A binder for this site on an archaeal cytidyltransferase-like domain-containing protein faces a mixed chemical problem. Aromatic and aliphatic side chains lie beside charged residues and loops with open backbone groups, so the binder must cover nonpolar surface without leaving polar atoms buried and unpaired.

Target sequence: MKKVMAFGSFDVLHKGHEHYLKEAKSYGDYLIVVAARDENILKFKSTNPKYDENYRLGEVKKLGFVDEAVLGNKEDVFKVLEKFKPDVICLGYDQKSGNLEEELKKRGLKAEIVRAKSFKPEIYKSSKLK

Starting minibinder, 69 residues: QSRRERRRRRLDRLFLRLANEFKREFGEEAFEDPKLLRSFMKKKFGDDPEMHEGFRSFFAQFAFFNMLD

Predicted structure:
């Protein structure tokens, strides 16, 4: 069973999010989606989402191709990698892998990092829908 | 208990301010430049290893979240 993990805030869920998650599913057999916690969005992005974390999680769970949806870890946002040990991490088209490879190495984890293709970013980026 | 929580929140606010300063000065491309981050931390904290470790850990999460949608 090939586990794929995808991340996002998923505030105001839209077709861009759905395309991202469908592409993530295509990399394996079991898609785990991690929705960011409200406090982490505030802490690291200095903004409050339009919808709270439980609402956003519920909307992601309604997507039939999502096998598991969870909230991120409050104290260590990378803790979900240790819990689920995905085989593939699918980043959004504009996300940088940054320090992610280093975080995997520090935690003794191996995962392939892949990047989803863009889908009409001029229309569906969350900052334009808020 | 409460005092430790307040100190952590103060550190988080400081680290967020500095991480945003780094982002404004160098841009998001610099999030993948460990030498630049190290020189930035030395300028802000000197050679304080606890502050370097704390900020590096905070910055990893900051960088990751700044790219989420």
């Amino acid at each position: 069973m090939k586990k794929v993990m995808a991340f996002g805030s998923f505030d105001v869920l839209h077709k861009g999010h759905e395309h991202y998650l469908k592409e993530a599913k295509s990399y394996g057999d079991y898609l785990i989606v991690v929705a960011a916690r409200d406090e982490n969005i505030l802490k690291f992005k200095s903004t409050n989402p339009k919808y709270d974390e439980n609402y956003r999680l519920g909307e992601v769970k309604k997507l039939g191709f999502v096998d598991e949806a969870v909230l991120g870890n409050k104290e260590d946002v990378f803790k979900v990698l240790e819990k689920f040990k995905p085989d593939v991490i699918c980043l959004g088209y504009d996300q940088k892998s940054g320090n992610l490879e280093e975080e995997l190495k520090k935690r003794g984890l191996k995962a392939e990092i892949v990047r989803a293709k863009s889908f009409k970013p001029e229309i569906y980026k969350s900052s334009k829908l808020k | 208990q409460s005092r430790r929580e307040r100190r952590r929140r103060r550190l988080d606010r400081l680290f967020l301010r500095l991480a945003n300063e780094f982002k404004r000065e160098f841009g998001e491309e610099a999030f993948e430049d460990p030498k630049l981050l190290r020189s930035f931390m030395k300028k802000k904290f000197g050679d304080d290893p606890e502050m370097h470790e704390g900020f590096r850990s905070f910055f990893a999460q900051f960088a990751f979240f700044n790219m989420l949608d």

All structures and binding effects described here are predicted by computation, not measured in the laboratory.

Initially, the binder's fourth helix lies against target Phe44, Val77 and Phe78, and its tail reaches target Phe7, Gly8 and Ser9. Its first helix meets target Lys43, and its second meets target Lys96 and Gly98. Every replacement is made in the binder, on the best design so far.

## Variant 1

Phe64→Lys, Phe65→Asn and Asp69→Leu are predicted to impair binding severely. No reliable pose emerges, so the new contacts are unknown. The old rings cover target Phe7, Phe78, Phe44 and Val77, which polar side chains probably suit poorly. The starting design stays.

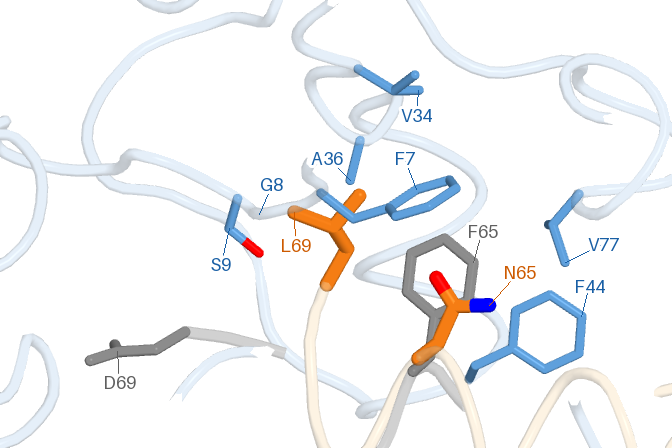
Asp69→Leu and Phe65→Asn, overlaid on the earlier pose, with old side chains gray, new ones orange and target residues, including Ser9, Phe44 and Val77, blue. Each close-up shows one of several predicted models, with close polar atoms joined by dashes; the text goes by what most predictions agree on, which may be fewer bonds.

## Variant 2

With Arg4→Glu, Glu32→Asp and Phe65→Gln, predicted affinity rises. The shorter Asp32 hydrogen-bonds to the target backbone at Ser97 as well as Gly98, perhaps fitting that turn better. Gln65 keeps target Phe44 and Val77 but gives up Ala36 and Asn40, while position 4 has no lasting contact. All three are carried forward, their contributions unresolved.

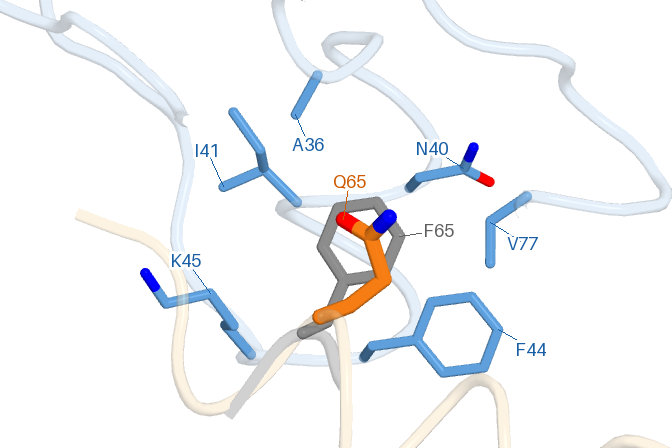
Phe65→Gln beside target Ala36, Asn40, Phe44 and Val77.

## Variant 3

Arg8→Lys, Gln61→Ser and Asp69→Val give a much poorer predicted binder, which cannot be placed confidently. Previously, Arg8 pairs with target Glu75, Gln61 bonds to the backbone of target Val77, and Asp69 pairs its backbone with target Ser9 and Phe10. Serine may be too short to stand in for glutamine.

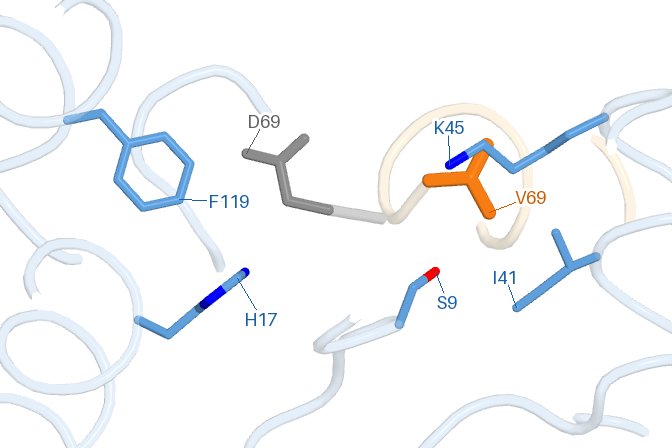
Asp69→Val, overlaid on the earlier pose, near target Ser9, His17 and Lys45.

## Variant 4

The predicted effect of Arg56→Leu and Gln65→Val is positive. Val65 adds target Lys45 to the Phe44 and Val77 contacts, suggesting that a compact nonpolar group suits this spot. Position 56 merely grazes the target, first at Glu102 and now at Asn99. Both replacements are kept.

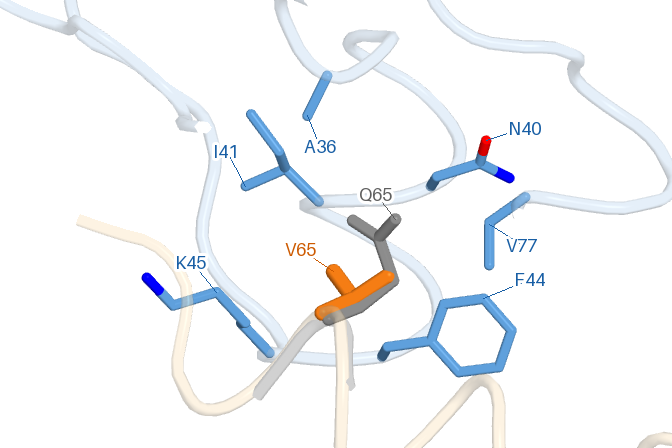
Gln65→Val among target Phe44, Lys45 and Val77.

## Variant 5

Arg38→Glu, Leu56→Arg and Asp69→Gln are predicted to improve binding. Gln69 retains the backbone pairing and trades a hydrogen bond to target Ser126 for one to Asp94. An amide can donate to that acid, whereas aspartate would repel it. Glu38 has no steady partner, and the restored Arg56 only brushes target Glu102. This becomes the best design so far.

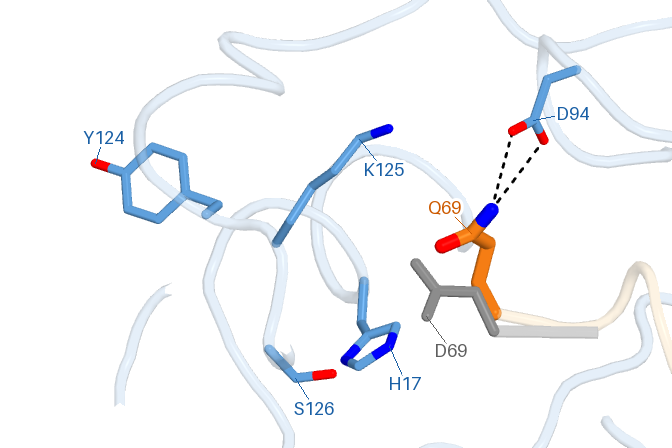
Asp69→Gln near target His17, Asp94 and Ser126.

## Variant 6

After Asp12→Trp and Glu-derived Asp32→Tyr, predicted affinity falls sharply. Trp12 rests against target Lys43 where aspartate forms a salt bridge, and Tyr32 covers target Lys96, Gly98 and Asn99 without the former backbone hydrogen bonds. Added bulk apparently cannot repay the lost polar interactions.

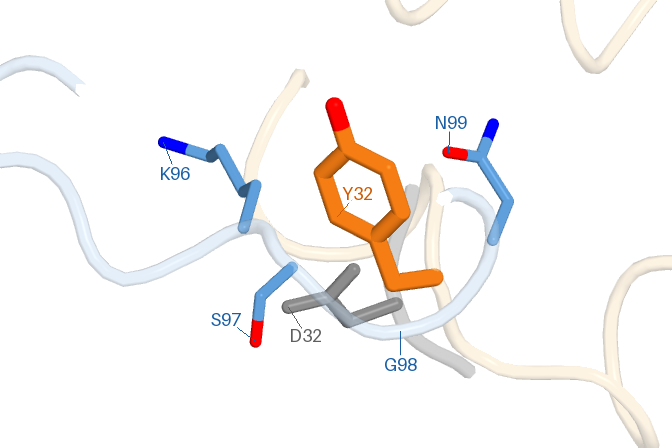
Asp32→Tyr beside target Lys96, Ser97, Gly98 and Asn99.

## Variant 7

Ala60→Arg, Gln61→Arg and Phe64→Leu yield a design far inferior by the score, with no dependable pose. All three original residues touch target Phe78. Adjacent arginines may crowd this nonpolar patch, and leucine cannot reproduce a flat aromatic face.

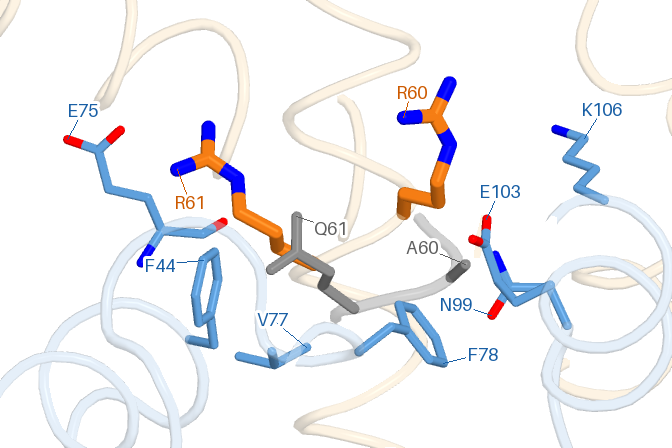
Gln61→Arg and Ala60→Arg with target Phe44, Val77, Phe78 and Glu103.

## Variant 8

Gln61→Trp, Val65→Glu and Met67→Ser have a strongly negative predicted effect. Trp61 spreads toward target Lys74, Glu75 and Asp76, losing Phe78 and the bond to Val77. Glu65 loses target Lys45 and puts charge against Phe44, probably at a cost in desolvation. Ser67 gains a hydrogen bond to the backbone of target Lys96, which does not rescue the combination.

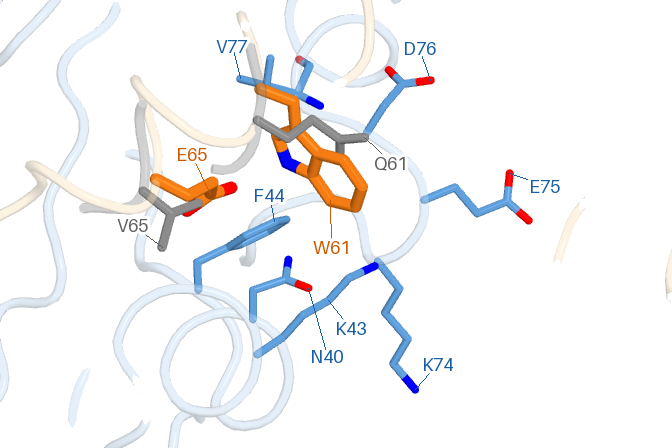
Gln61→Trp and Val65→Glu near target Phe44, Glu75 and Val77.

## Variant 9

Glu53→Asp, Gln61→Arg and Ala63→Leu make a far poorer predicted binder. Arg61 bonds to the target backbone at Glu75 instead of Val77, leaves Phe78 and approaches Lys43, where like charges may repel. Leu63 makes fuller contact with target Asn99, and position 53 remains without a steady partner.

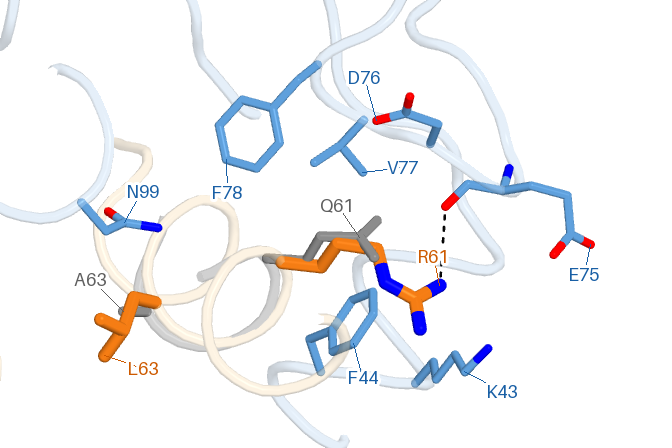
Gln61→Arg and Ala63→Leu with target Lys43, Glu75, Val77 and Asn99.

## Variant 10

Pro34→Tyr, Gln61→Leu and Phe62→Tyr are predicted to impair binding greatly. Leu61 keeps glutamine's neighbors, but its side chain cannot hydrogen-bond to target Val77, suggesting that packing alone is insufficient. Tyr62 still meets target Phe44 and Tyr34 lies outside the interface, although either could contribute.

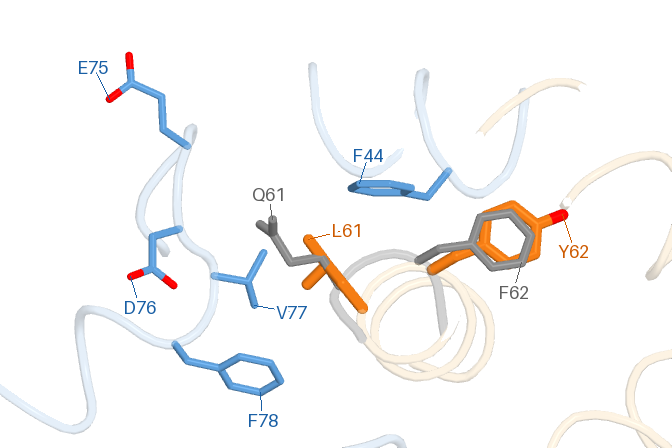
Gln61→Leu and Phe62→Tyr beside target Phe44, Val77 and Phe78.

## Variant 11

With Leu16→Val, Phe58→Leu and Phe62→Leu, predicted affinity falls. All three originally touch target Phe44. The two new leucines still do, while Val16 shifts to target Lys43. Smaller side chains probably enclose the target ring less completely.

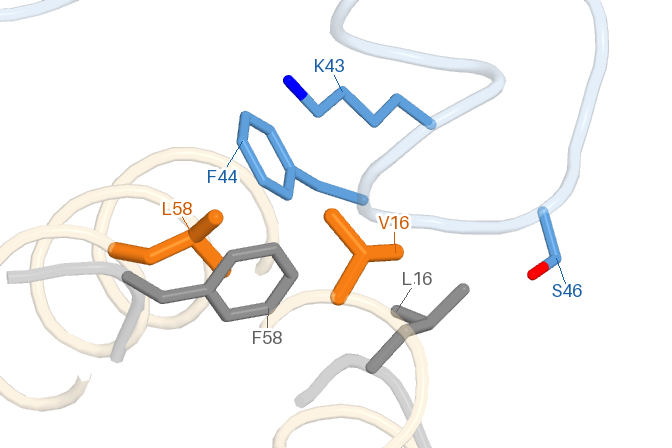
Leu16→Val and Phe58→Leu near target Lys43, Phe44 and Ser46.

## Variant 12

Glu4→Arg, Phe58→Thr and Met67→Ser leave predicted affinity essentially unchanged. Thr58 scarcely reaches target Phe44, Ser67 adds a bond to the backbone of target Lys96, and Arg4 has no stable contact. Gains and losses may cancel. The salt bridge from binder Asp12 to target Lys43 also disappears, so it seems dispensable here. The variant is not adopted.

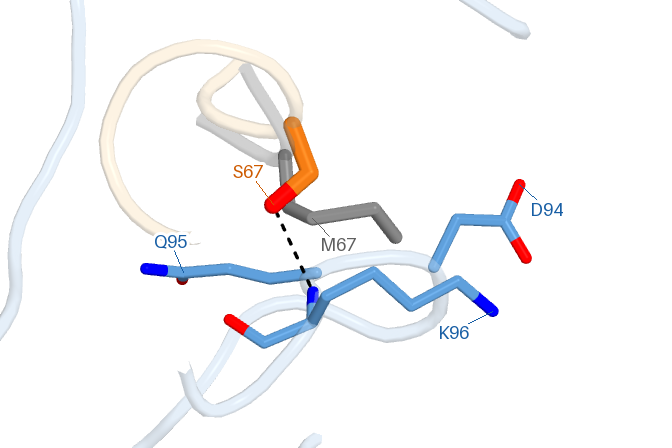
Met67→Ser beside target Asp94, Gln95 and Lys96.

## Variant 13

The design bearing Asp12→Tyr, Leu16→Gln and Gln61→His is much inferior by the score. Tyr12 forfeits the salt bridge, and Gln16 leaves target Phe44 to bond with the backbone of Lys43. His61 preserves glutamine's contacts, including the bond to target Val77, so that bond alone does not secure a good prediction. The cost may lie in the first helix or in histidine's shape.

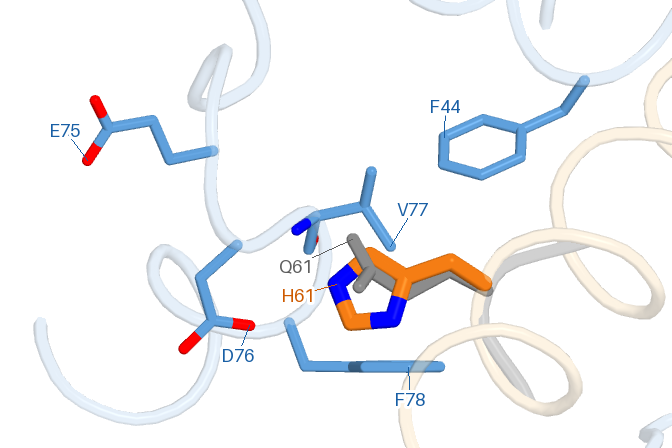
Gln61→His among target Phe44, Asp76, Val77 and Phe78.

## Variant 14

For Ala60→Gly and Phe62→Val, the predicted effect is large and negative. Alanine nestles against target Phe78, Asn99 and Glu103, whereas glycine only skims the surface. Val62 still touches target Phe44, but without a ring. Both new residues also tend to form helices less readily, which may compound the thinner packing.

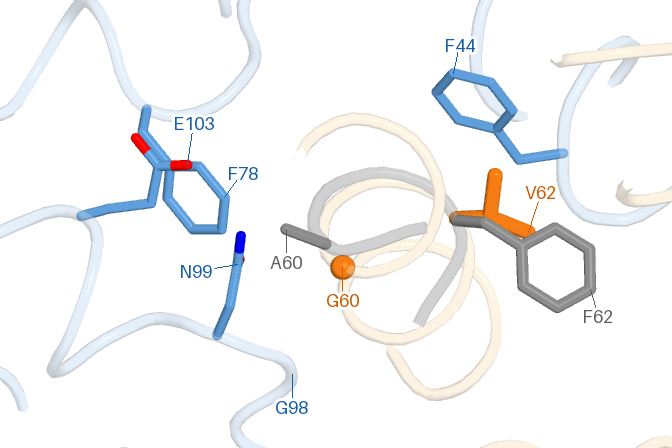
Ala60→Gly and Phe62→Val with target Phe44, Phe78, Asn99 and Glu103.

## Variant 15

Val65→Phe and Gln69→Asp restore two starting residues, and predicted affinity falls steeply. Phe65 regains target Ala36, Asn40 and Val77 but loses Lys45, so broader contact need not help. Asp69 keeps the backbone pairing but loses the bond to target Asp94. This supports valine and glutamine as a pair without separating their effects.

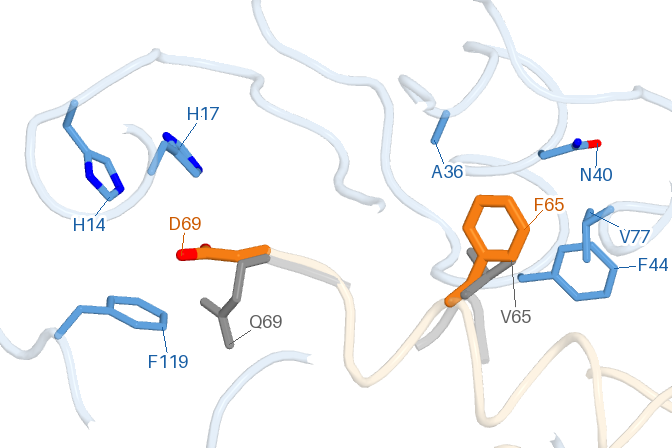
Gln69→Asp and Val65→Phe near target His17, Ala36, Asn40 and Phe44.

## Variant 16

Asp32→Gln, Phe59→Asn and Phe64→Asn produce a much poorer predicted binder whose placement is uncertain. Plausible causes include removing the ring against target Phe7 and Phe78 and disturbing the bonds to target Ser97 and Gly98. Binder Phe59 hardly meets the target but might support the binder's own fold.

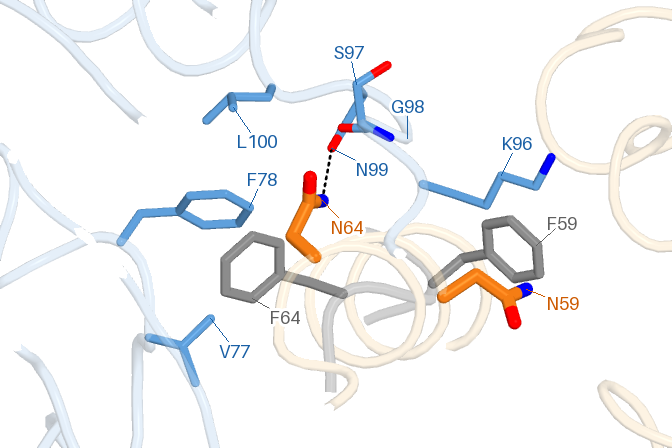
Phe64→Asn and Phe59→Asn with target Val77, Phe78 and Asn99.

## Variant 17

The predicted effect of Glu28→Phe, Ala30→Gly and Asp33→Ser is about neutral. Position 28 only brushes target Lys96 with either side chain, and the other two make no persistent contact, which probably explains the tolerance. These replacements are not kept.

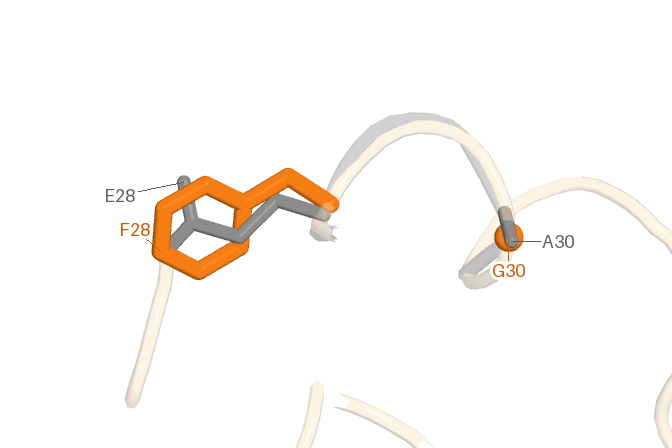
Glu28→Phe and Ala30→Gly, with no target residue near enough to draw.

## What the target asks of a binder

Variant 5 is the best design overall and a far better predicted binder than the start. It carries Arg4→Glu, Glu32→Asp, Arg38→Glu, Phe65→Val and Asp69→Gln.

Final sequence: QSREERRRRRLDRLFLRLANEFKREFGEEAFDDPKLLESFMKKKFGDDPEMHEGFRSFFAQFAFVNMLQ

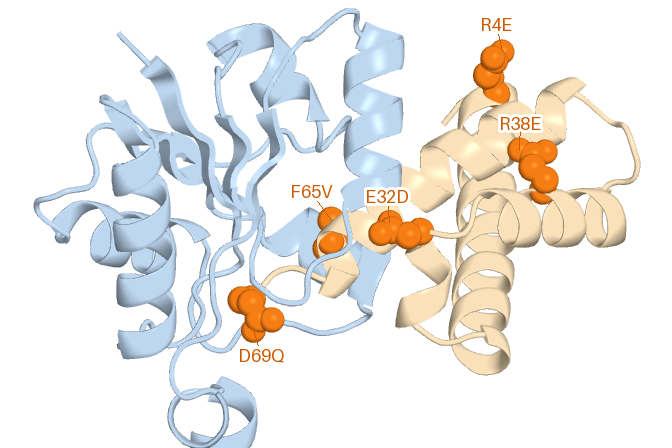
The final complex, with the target pale blue, the binder pale orange and side chains that differ from the start as orange spheres.

The predictions favor a closely fitted, largely nonpolar core: small Ala60 against target Phe78, aromatic Phe64 against target Phe7 and Phe78, and Leu16, Phe62 and compact Val65 around target Phe44. Within it, Gln61 combines packing with a hydrogen bond to the backbone of target Val77. At the edges, they favor short, polar Asp32 for the target backbone at Ser97 and Gly98, and neutral Gln69 for target Ser9, Phe10 and Asp94.

They disfavor added charge in the core, smaller side chains at binder positions 60 and 62, and aromatic bulk at 12 and 32. Every variant that alters binder Gln61 or Phe64 fares much worse by the score. Because replacements always come in groups, each of these single-position preferences remains an inference.